Biochemist: The target is a DsrE family protein from Bacteroidota: MKNIKLLLLFVLLATSTNLFAQKKQHKIVFQFTNANDTMQQKAFVKQLENLTEYWPKAKYEVVLYNQGIELLMITNTFYLERLTALKNKGVQFLICENTLKNRKLSKDIFVKELVAYIPAGIAEIVEKQEQGWSYIKGGF

The starting design is an 85-residue minibinder: QSEEELLIQLKAYLQHAKALRKEIKKLEAKGEMSEEDKEDYRAHKLGFKIALKILKEIYAEYKEAGFNEEDEVVKEVKEFFKEVS

A model of the two together, with the target as the first chain:
């Protein structure tokens, strides 16, 4: 009887540590499809800054496709310093390769240090949501 | 780099520098800038300085290679340099 009570206590402690390990970390995937002008870019940059300040330890993934890829084109970005700061805080900017193929664009046109590439933007968003990430439509 | 590649770069950097200059002029035309306007103004002026520097570097490479300076893009770039000098 004493050994059974000690075993039950150990199982309780082991299960409670597992419950704490399962505590949800915020994980957010943004869809961004329109970087046409300074107003669109600024609105999204502010959105990211507000959220990274509120949840500094959350995971942030930005899926860029259609006209959203222009956010980090060397020749279209208006807020490079702020986007660099967001990257340094752990925000991942992901360029849709299908968008590049469809628009016949080279990877050389992007700010190399800030971007990574994924095969299909829509698929990444679906997969992240299936993995428990929250979805936000970026900008306005 | 080939002549075609440099012309593509010249055109892209020219258009971006012009877009940045347009945004700067909009802010300068305001009677009073908000604090956010002042932040934008600083960011766009820095962006313009960088874009203009890179545009000048690409043009210098184009010219040093002996490529066609009568190209319409190159003429536009040279005219822009006169406008912002």
């Amino acid at each position: 009887m004493k050994n059974i009570k000690l075993l039950l206590l150990f199982v309780l402690l082991a299960t409670s540590t597992n419950l704490f390990a399962q505590k949800k970390q915020h994980k957010i995937v943004f869809q961004f499809t329109n970087a046409n002008d300074t107003m669109q870019q600024k609105a999204f940059v502010k959105q990211l800054e507000n959220l990274t300040e509120y949840w500094p330890k959350a995971k942030y993934e930005v899926v860029l496709y259609n006209q959203g890829i222009e956010l980090l084109m060397i020749t279209n970005t208006f807020y490079l310093e702020r986007l660099t700061a967001l990257k340094n805080k752990g925000v991942q900017f992901l360029i849709c390769e299908n968008t590049l193929k469809n628009r016949k664009l080279s990877k050389d046109i992007f700010v190399k240090e800030l971007v990574a590439y994924i095969p299909a933007g829509i698929a990444e968003i679906v997969e992240k949501q299936e993995q428990g990430w929250s979805y936000i439509k970026g900008g306005f | 780099q080939s002549e075609e590649e440099l012309l593509i770069q010249l055109k892209a950097y020219l258009q971006h520098a012009k877009a940045l200059r347009k945004e700067i002029k909009k802010l300068e035309a305001k009677g009073e800038m908000s604090e956010e306007d002042k932040e934008d103004y600083r960011a766009h002026k820095l962006g313009f300085k960088i874009a203009l520097k890179i545009l000048k570097e690409i043009y210098a490479e184009y010219k040093e290679a002996g490529f066609n300076e009568e190209d319409e893009v190159v003429k536009e770039v040279k005219e822009f340099f006169k406008e912002v000098s």

Where do they meet?

Structural biologist: Binder helices 1 and 2 face the target's loop from Ile74 to Tyr79 and nearby helical residues, including Thr38, Lys42, Lys46 and Glu81. Every structure and binding effect here is computed, not measured. Each trial alters the best binder so far, called the reference.

Biochemist: Binder Ala19 touches target Phe78, and binder Asp40 pairs with target Lys42. Does A19V+D40E help, hurt or do neither?

Structural biologist: It hurts predicted binding, and no reliable pose emerges. Either larger side chain might fit poorly.

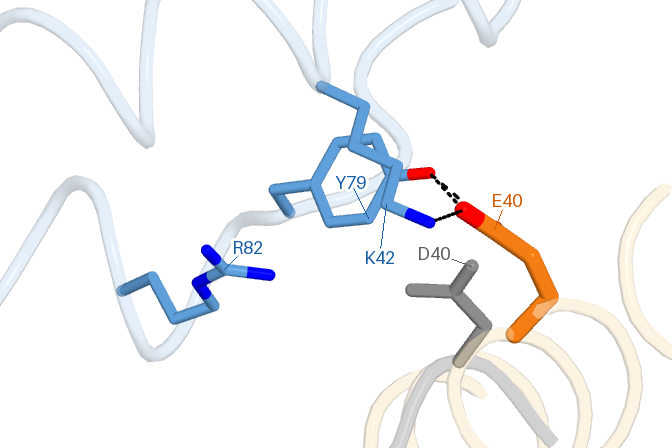
D40E, old side chain gray and new orange, with target Lys42, Tyr79 and Arg82 in blue. In every panel, a dashed line is a polar contact in that particular model; only those that persist from model to model count as bonds in the text.

Biochemist: Binder Glu23 and Leu46 rest against target Thr38 and Glu81, respectively. True or false: E23A+L46F strengthens binding.

Structural biologist: False; predicted binding weakens, and the pose is uncertain. Alanine may fall short of the target, or phenylalanine may crowd it.

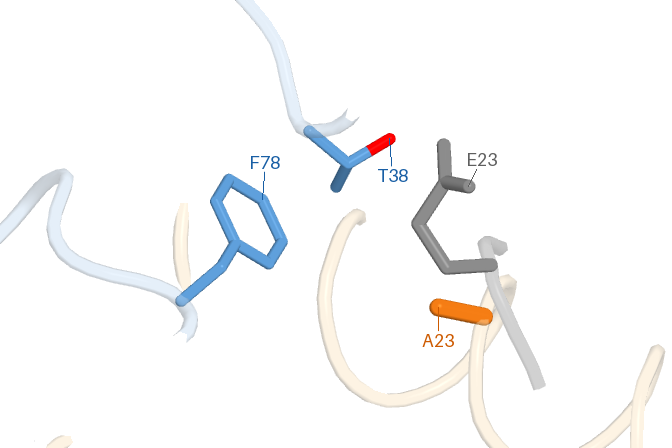
E23A with target Thr38 and Phe78.

Biochemist: Binder Tyr13 lies against target Ile74 and Thr75. Should I expect Y13F to boost binding?

Structural biologist: No, expect a decline. Only a hydroxyl goes, and without a dependable pose the cause is unclear.

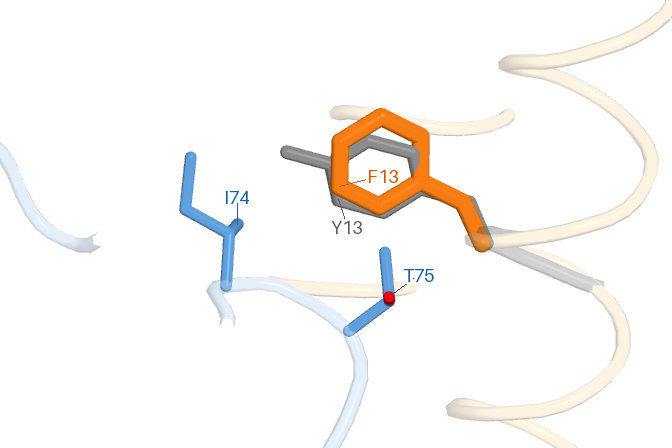
Y13F overlaid on the earlier pose, with target Ile74 and Thr75.

Biochemist: In binder helix 2, Glu39 and Gly47 lack steady contacts, while His44 touches target Phe78 and Tyr79. Does the binder attach better after E39L+H44W+G47H?

Structural biologist: Yes, far better in the prediction, making this the reference. Binder Trp44 keeps both aromatic contacts and hydrogen-bonds to the backbone of target Phe78, while binder His47 hydrogen-bonds to target Glu81. Binder Leu39 finds no steady partner. The new bonds may outweigh losses that include the salt bridges of binder Asp40 and Arg42, though no substitution is isolated.

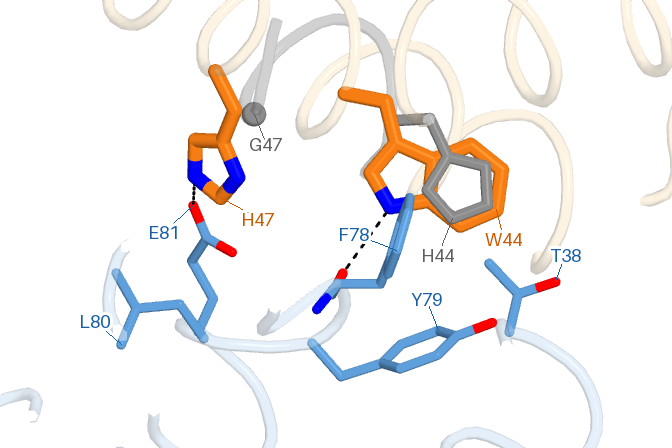
H44W+G47H with target Phe78, Tyr79 and Glu81.

Biochemist: Binder Tyr13 now touches only target Thr75, and Val73 in binder helix 3 has no steady contact. Is binding enhanced by Y13F+V73I?

Structural biologist: Yes, predicted binding is enhanced, and both carry forward. Binder Phe13 meets target Ile74 and Thr75, binder His16 bonds to target Ile74's backbone, and binder Arg42 and Ala43 engage target Glu81. Binder Trp44 stops packing against target Phe78 but keeps its hydrogen bond. Since Y13F alone hurts the starting design, the gain may reflect V73I or the changed surroundings.

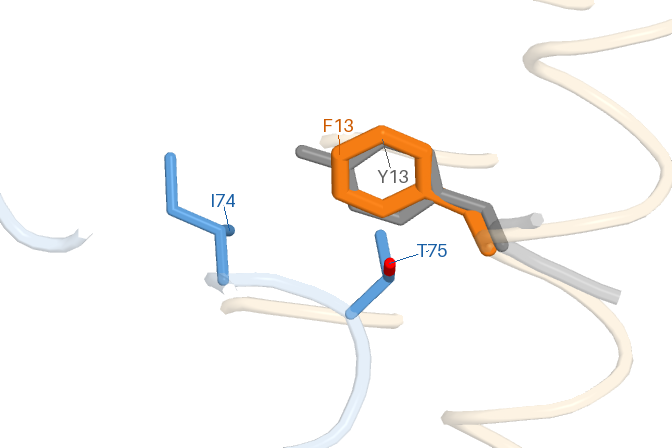
Y13F with target Ile74 and Thr75.

Biochemist: Binder Phe13 covers target Ile74 and Thr75, binder Leu20 meets target Phe78, and binder Leu39 grazes target Glu81. How would you rate F13E+L20F+L39E?

Structural biologist: It hurts predicted binding greatly, leaving no trustworthy pose. Plausibly, one new carboxylate sits badly beside the target's isoleucine and the other repels its glutamate.

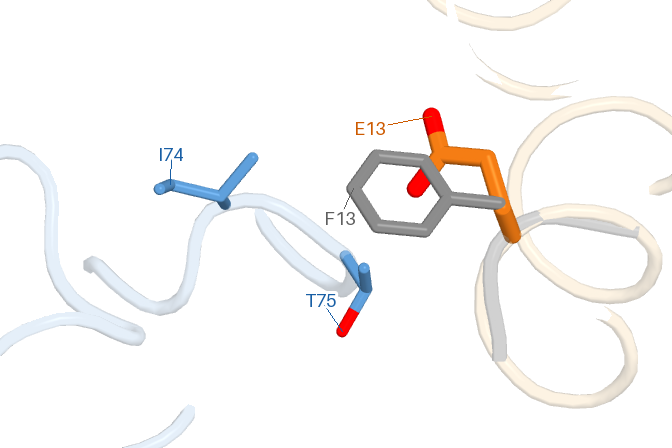
F13E overlaid on the earlier pose, with target Ile74 and Thr75.

Biochemist: Binder Glu36 forms salt bridges with target Lys42, Lys46 and Arg82; binder Asp40 and Arg42 pair with target Arg82 and Glu81, respectively. True or false: E36H+D40T+R42N strengthens binding.

Structural biologist: False; computed binding is far weaker, with no settled placement. Removing charges that complement the target is the likely cost.

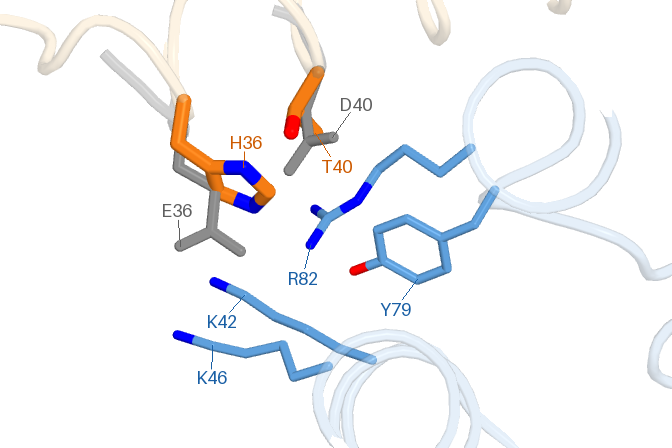
E36H+D40T overlaid on the earlier pose, with target Lys42, Lys46 and Arg82.

Biochemist: Binder Leu20 contacts target Phe78, and binder Ala43 contacts target Glu81. Should I expect a boost from L20Y+A43Y?

Structural biologist: No, expect a steep decline. The new contacts are uncertain, but either tyrosine may be too bulky for its space.

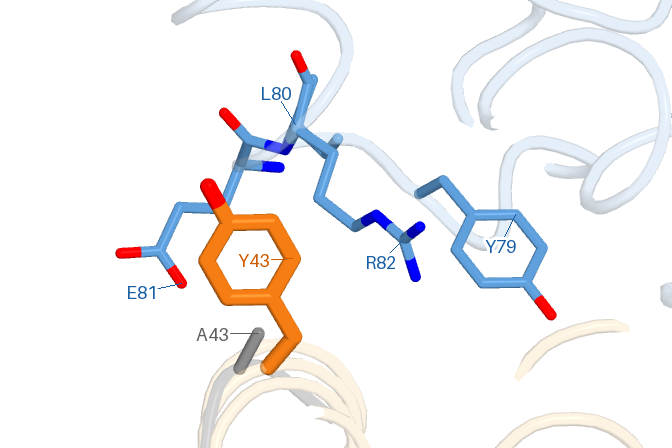
A43Y overlaid on the earlier pose, with target Tyr79 through Arg82.

Biochemist: Does the binder attach better with E36H alone, replacing the partner of target Lys42, Lys46 and Arg82?

Structural biologist: No, it is predicted to attach far less well, without a clear pose. Histidine is mostly uncharged, so this basic patch probably needs an acid opposite it.

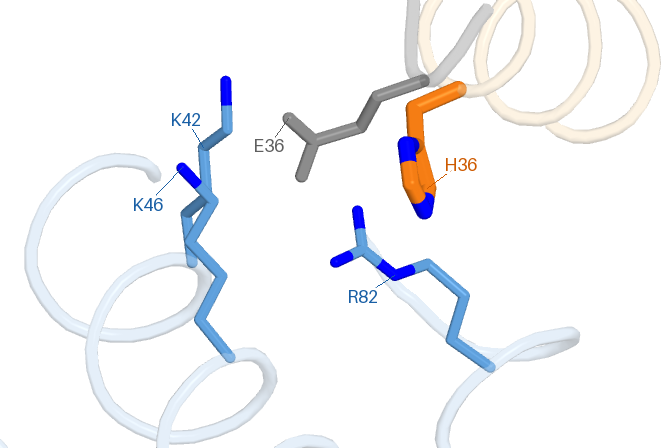
E36H with target Lys42, Lys46 and Arg82.

Biochemist: Binder His16 bonds to the target backbone at Ile74 and Thr77, binder Trp44 does so at target Phe78, and binder Leu39 skims target Glu81. Is binding enhanced by H16Y+L39K+W44L?

Structural biologist: No, it is greatly diminished in the model, and the pose is unresolved. Leucine's side chain cannot hydrogen-bond, and tyrosine probably cannot reproduce histidine's geometry.

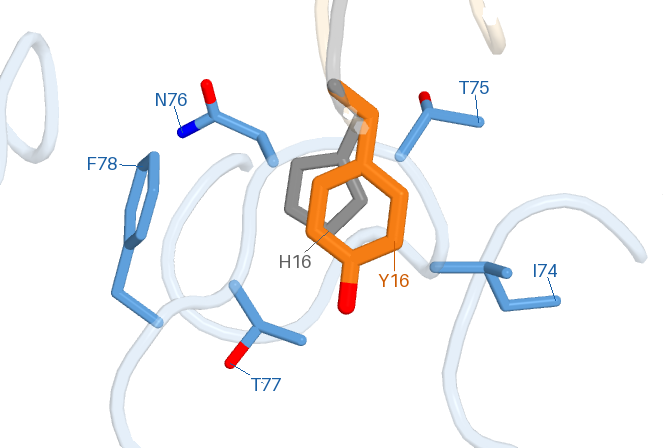
H16Y overlaid on the earlier pose, with target Ile74 through Phe78.

Biochemist: Binder Phe13 and Leu20 lean on the target loop, and binder Arg42 pairs with target Glu81. Rate F13Y+L20N+R42L: helpful, harmful or neutral?

Structural biologist: Very harmful to predicted binding, with no convincing pose. Polar asparagine may suit the ring of target Phe78 poorly, though the added hydroxyl or lost charge could contribute.

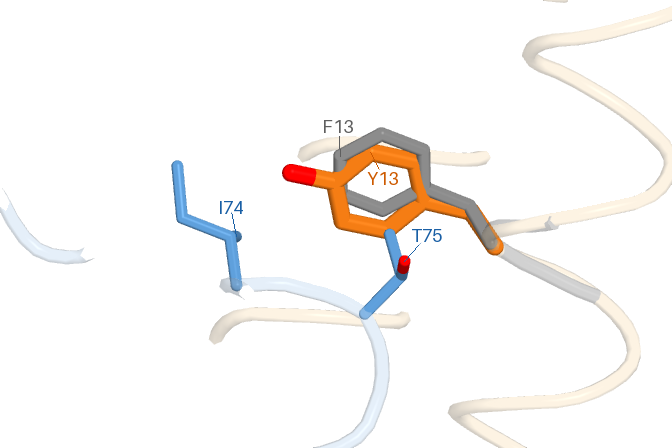
F13Y overlaid on the earlier pose, with target Ile74 and Thr75.

Biochemist: Binder Trp44 engages target Phe78 and Tyr79, and binder His47 now rests on target Thr77. True or false: reverting them with W44H+H47G strengthens binding.

Structural biologist: False; predicted binding is much weaker. Binder His44 still makes the backbone bond and touches both rings, but binder Gly47 has no steady contact, and binder Ala12 loses target Thr75. Despite some contacts gained elsewhere, the larger pair seems to fit the loop better; their separate shares are unknown.

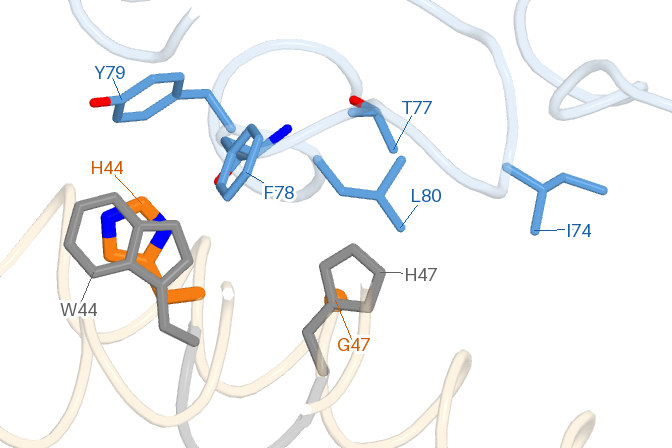
W44H+H47G with target Thr77, Phe78 and Tyr79.

Biochemist: Ala51 in binder helix 2 has no steady target contact. Should I expect A51L to boost binding?

Structural biologist: Yes, a boost is predicted, and this becomes the reference. Contacts don't explain it: binder Leu51 gains no steady partner, binder His16 loses its bond to target Ile74, and binder Arg42 loses its salt bridge. Leucine might improve the binder's internal packing.

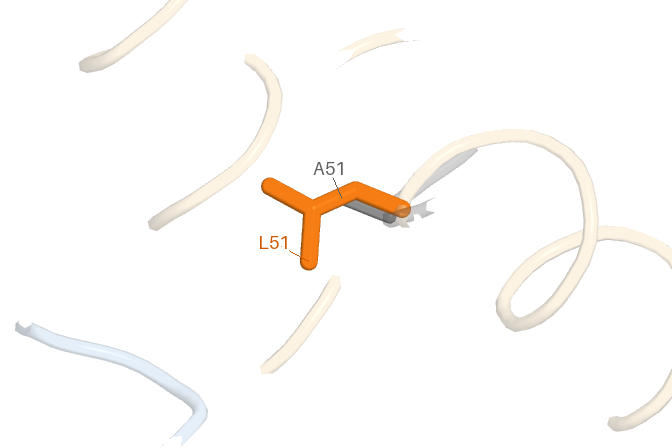
A51L, with no target residue close enough to draw.

Biochemist: Lys26 in binder helix 1 also lacks a lasting contact. Does the binder attach better after K26R?

Structural biologist: No, about as before in the prediction, so the reference stays. Arginine keeps the charge and likewise finds no partner, which probably explains it.

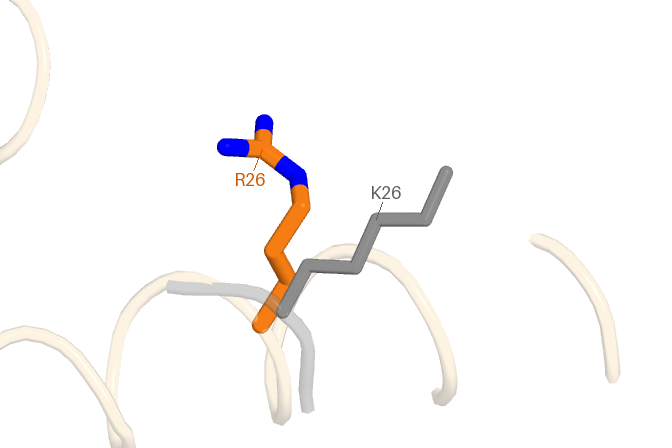
K26R, with no target residue close enough to draw.

Biochemist: Binder Phe13 touches target Ile74 and Thr75, binder Leu20 touches target Phe78, and binder Asp37 has no steady contact. Is binding enhanced by F13N+L20K+D37Y?

Structural biologist: No, predicted binding is sharply diminished, and placement is unreliable. Replacing two hydrophobic contacts with polar side chains is a plausible cause.

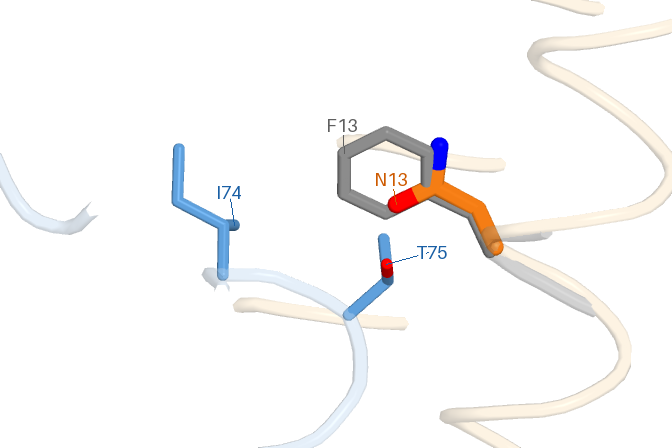
F13N overlaid on the earlier pose, with target Ile74 and Thr75.

Biochemist: Binder His16 now bonds to the target backbone at Thr75 and Thr77, and binder Trp44 at target Phe78. How does H16T+W44M rate?

Structural biologist: It badly hurts modelled binding, and no firm pose remains. Threonine may be too short to reach the loop, while methionine lacks tryptophan's ring and hydrogen-bond donor.

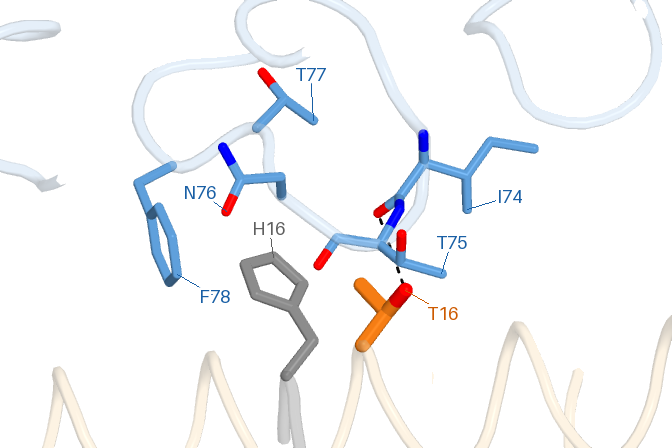
H16T with target Ile74 through Phe78.

Biochemist: Binder Glu23 lies against target Thr38 and Phe78. True or false: E23R strengthens binding.

Structural biologist: False; predicted binding is far weaker. Binder Arg23 hydrogen-bonds to target Thr38 and still touches target Phe78, so contacts don't explain the drop. The target's nearby basic patch might disfavor the positive charge.

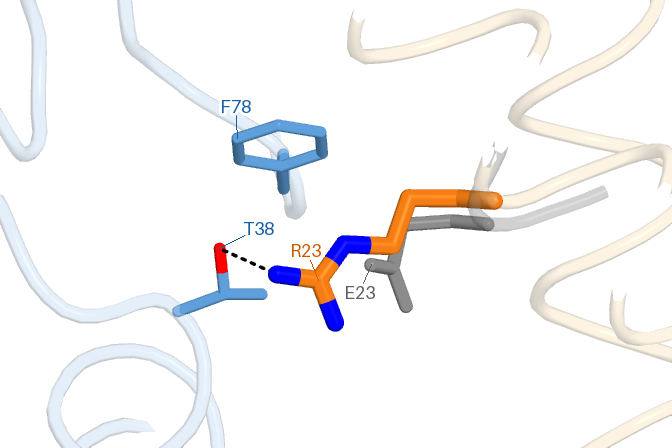
E23R with target Thr38 and Phe78.

Biochemist: Which design comes out best?

Structural biologist: The one carrying Y13F+E39L+H44W+G47H+A51L+V73I, with a confidently modelled interface and far better predicted binding than the start: QSEEELLIQLKAFLQHAKALRKEIKKLEAKGEMSEEDKLDYRAWKLHFKILLKILKEIYAEYKEAGFNEEDEIVKEVKEFFKEVS

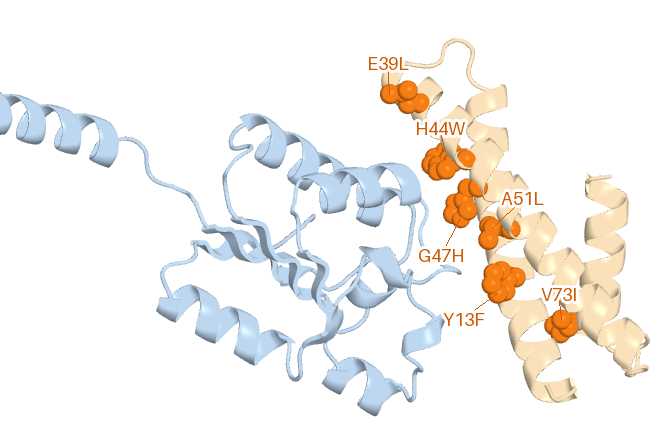
The final complex, target pale blue and binder pale orange, with side chains that differ from the start as orange spheres.

Biochemist: What does this target want from a binder?

Structural biologist: The predictions favor side chains that hydrogen-bond to the loop's backbone while packing against it, as binder His16 and Trp44 do, with His47 alongside. Around them, they favor hydrophobic binder Phe13 and Leu20 and a small Ala43, though this evidence comes mostly from combined substitutions. Facing the target's basic patch, they favor acids: binder Glu36 most clearly, and probably Asp40. Binder Leu51 appears to help indirectly. They disfavor neutralizing binder position 36 or reversing the charge at 23, and, less certainly, polar replacements or added bulk at 20, nonaromatic polar residues at 13, and shrinking 44 and 47 together.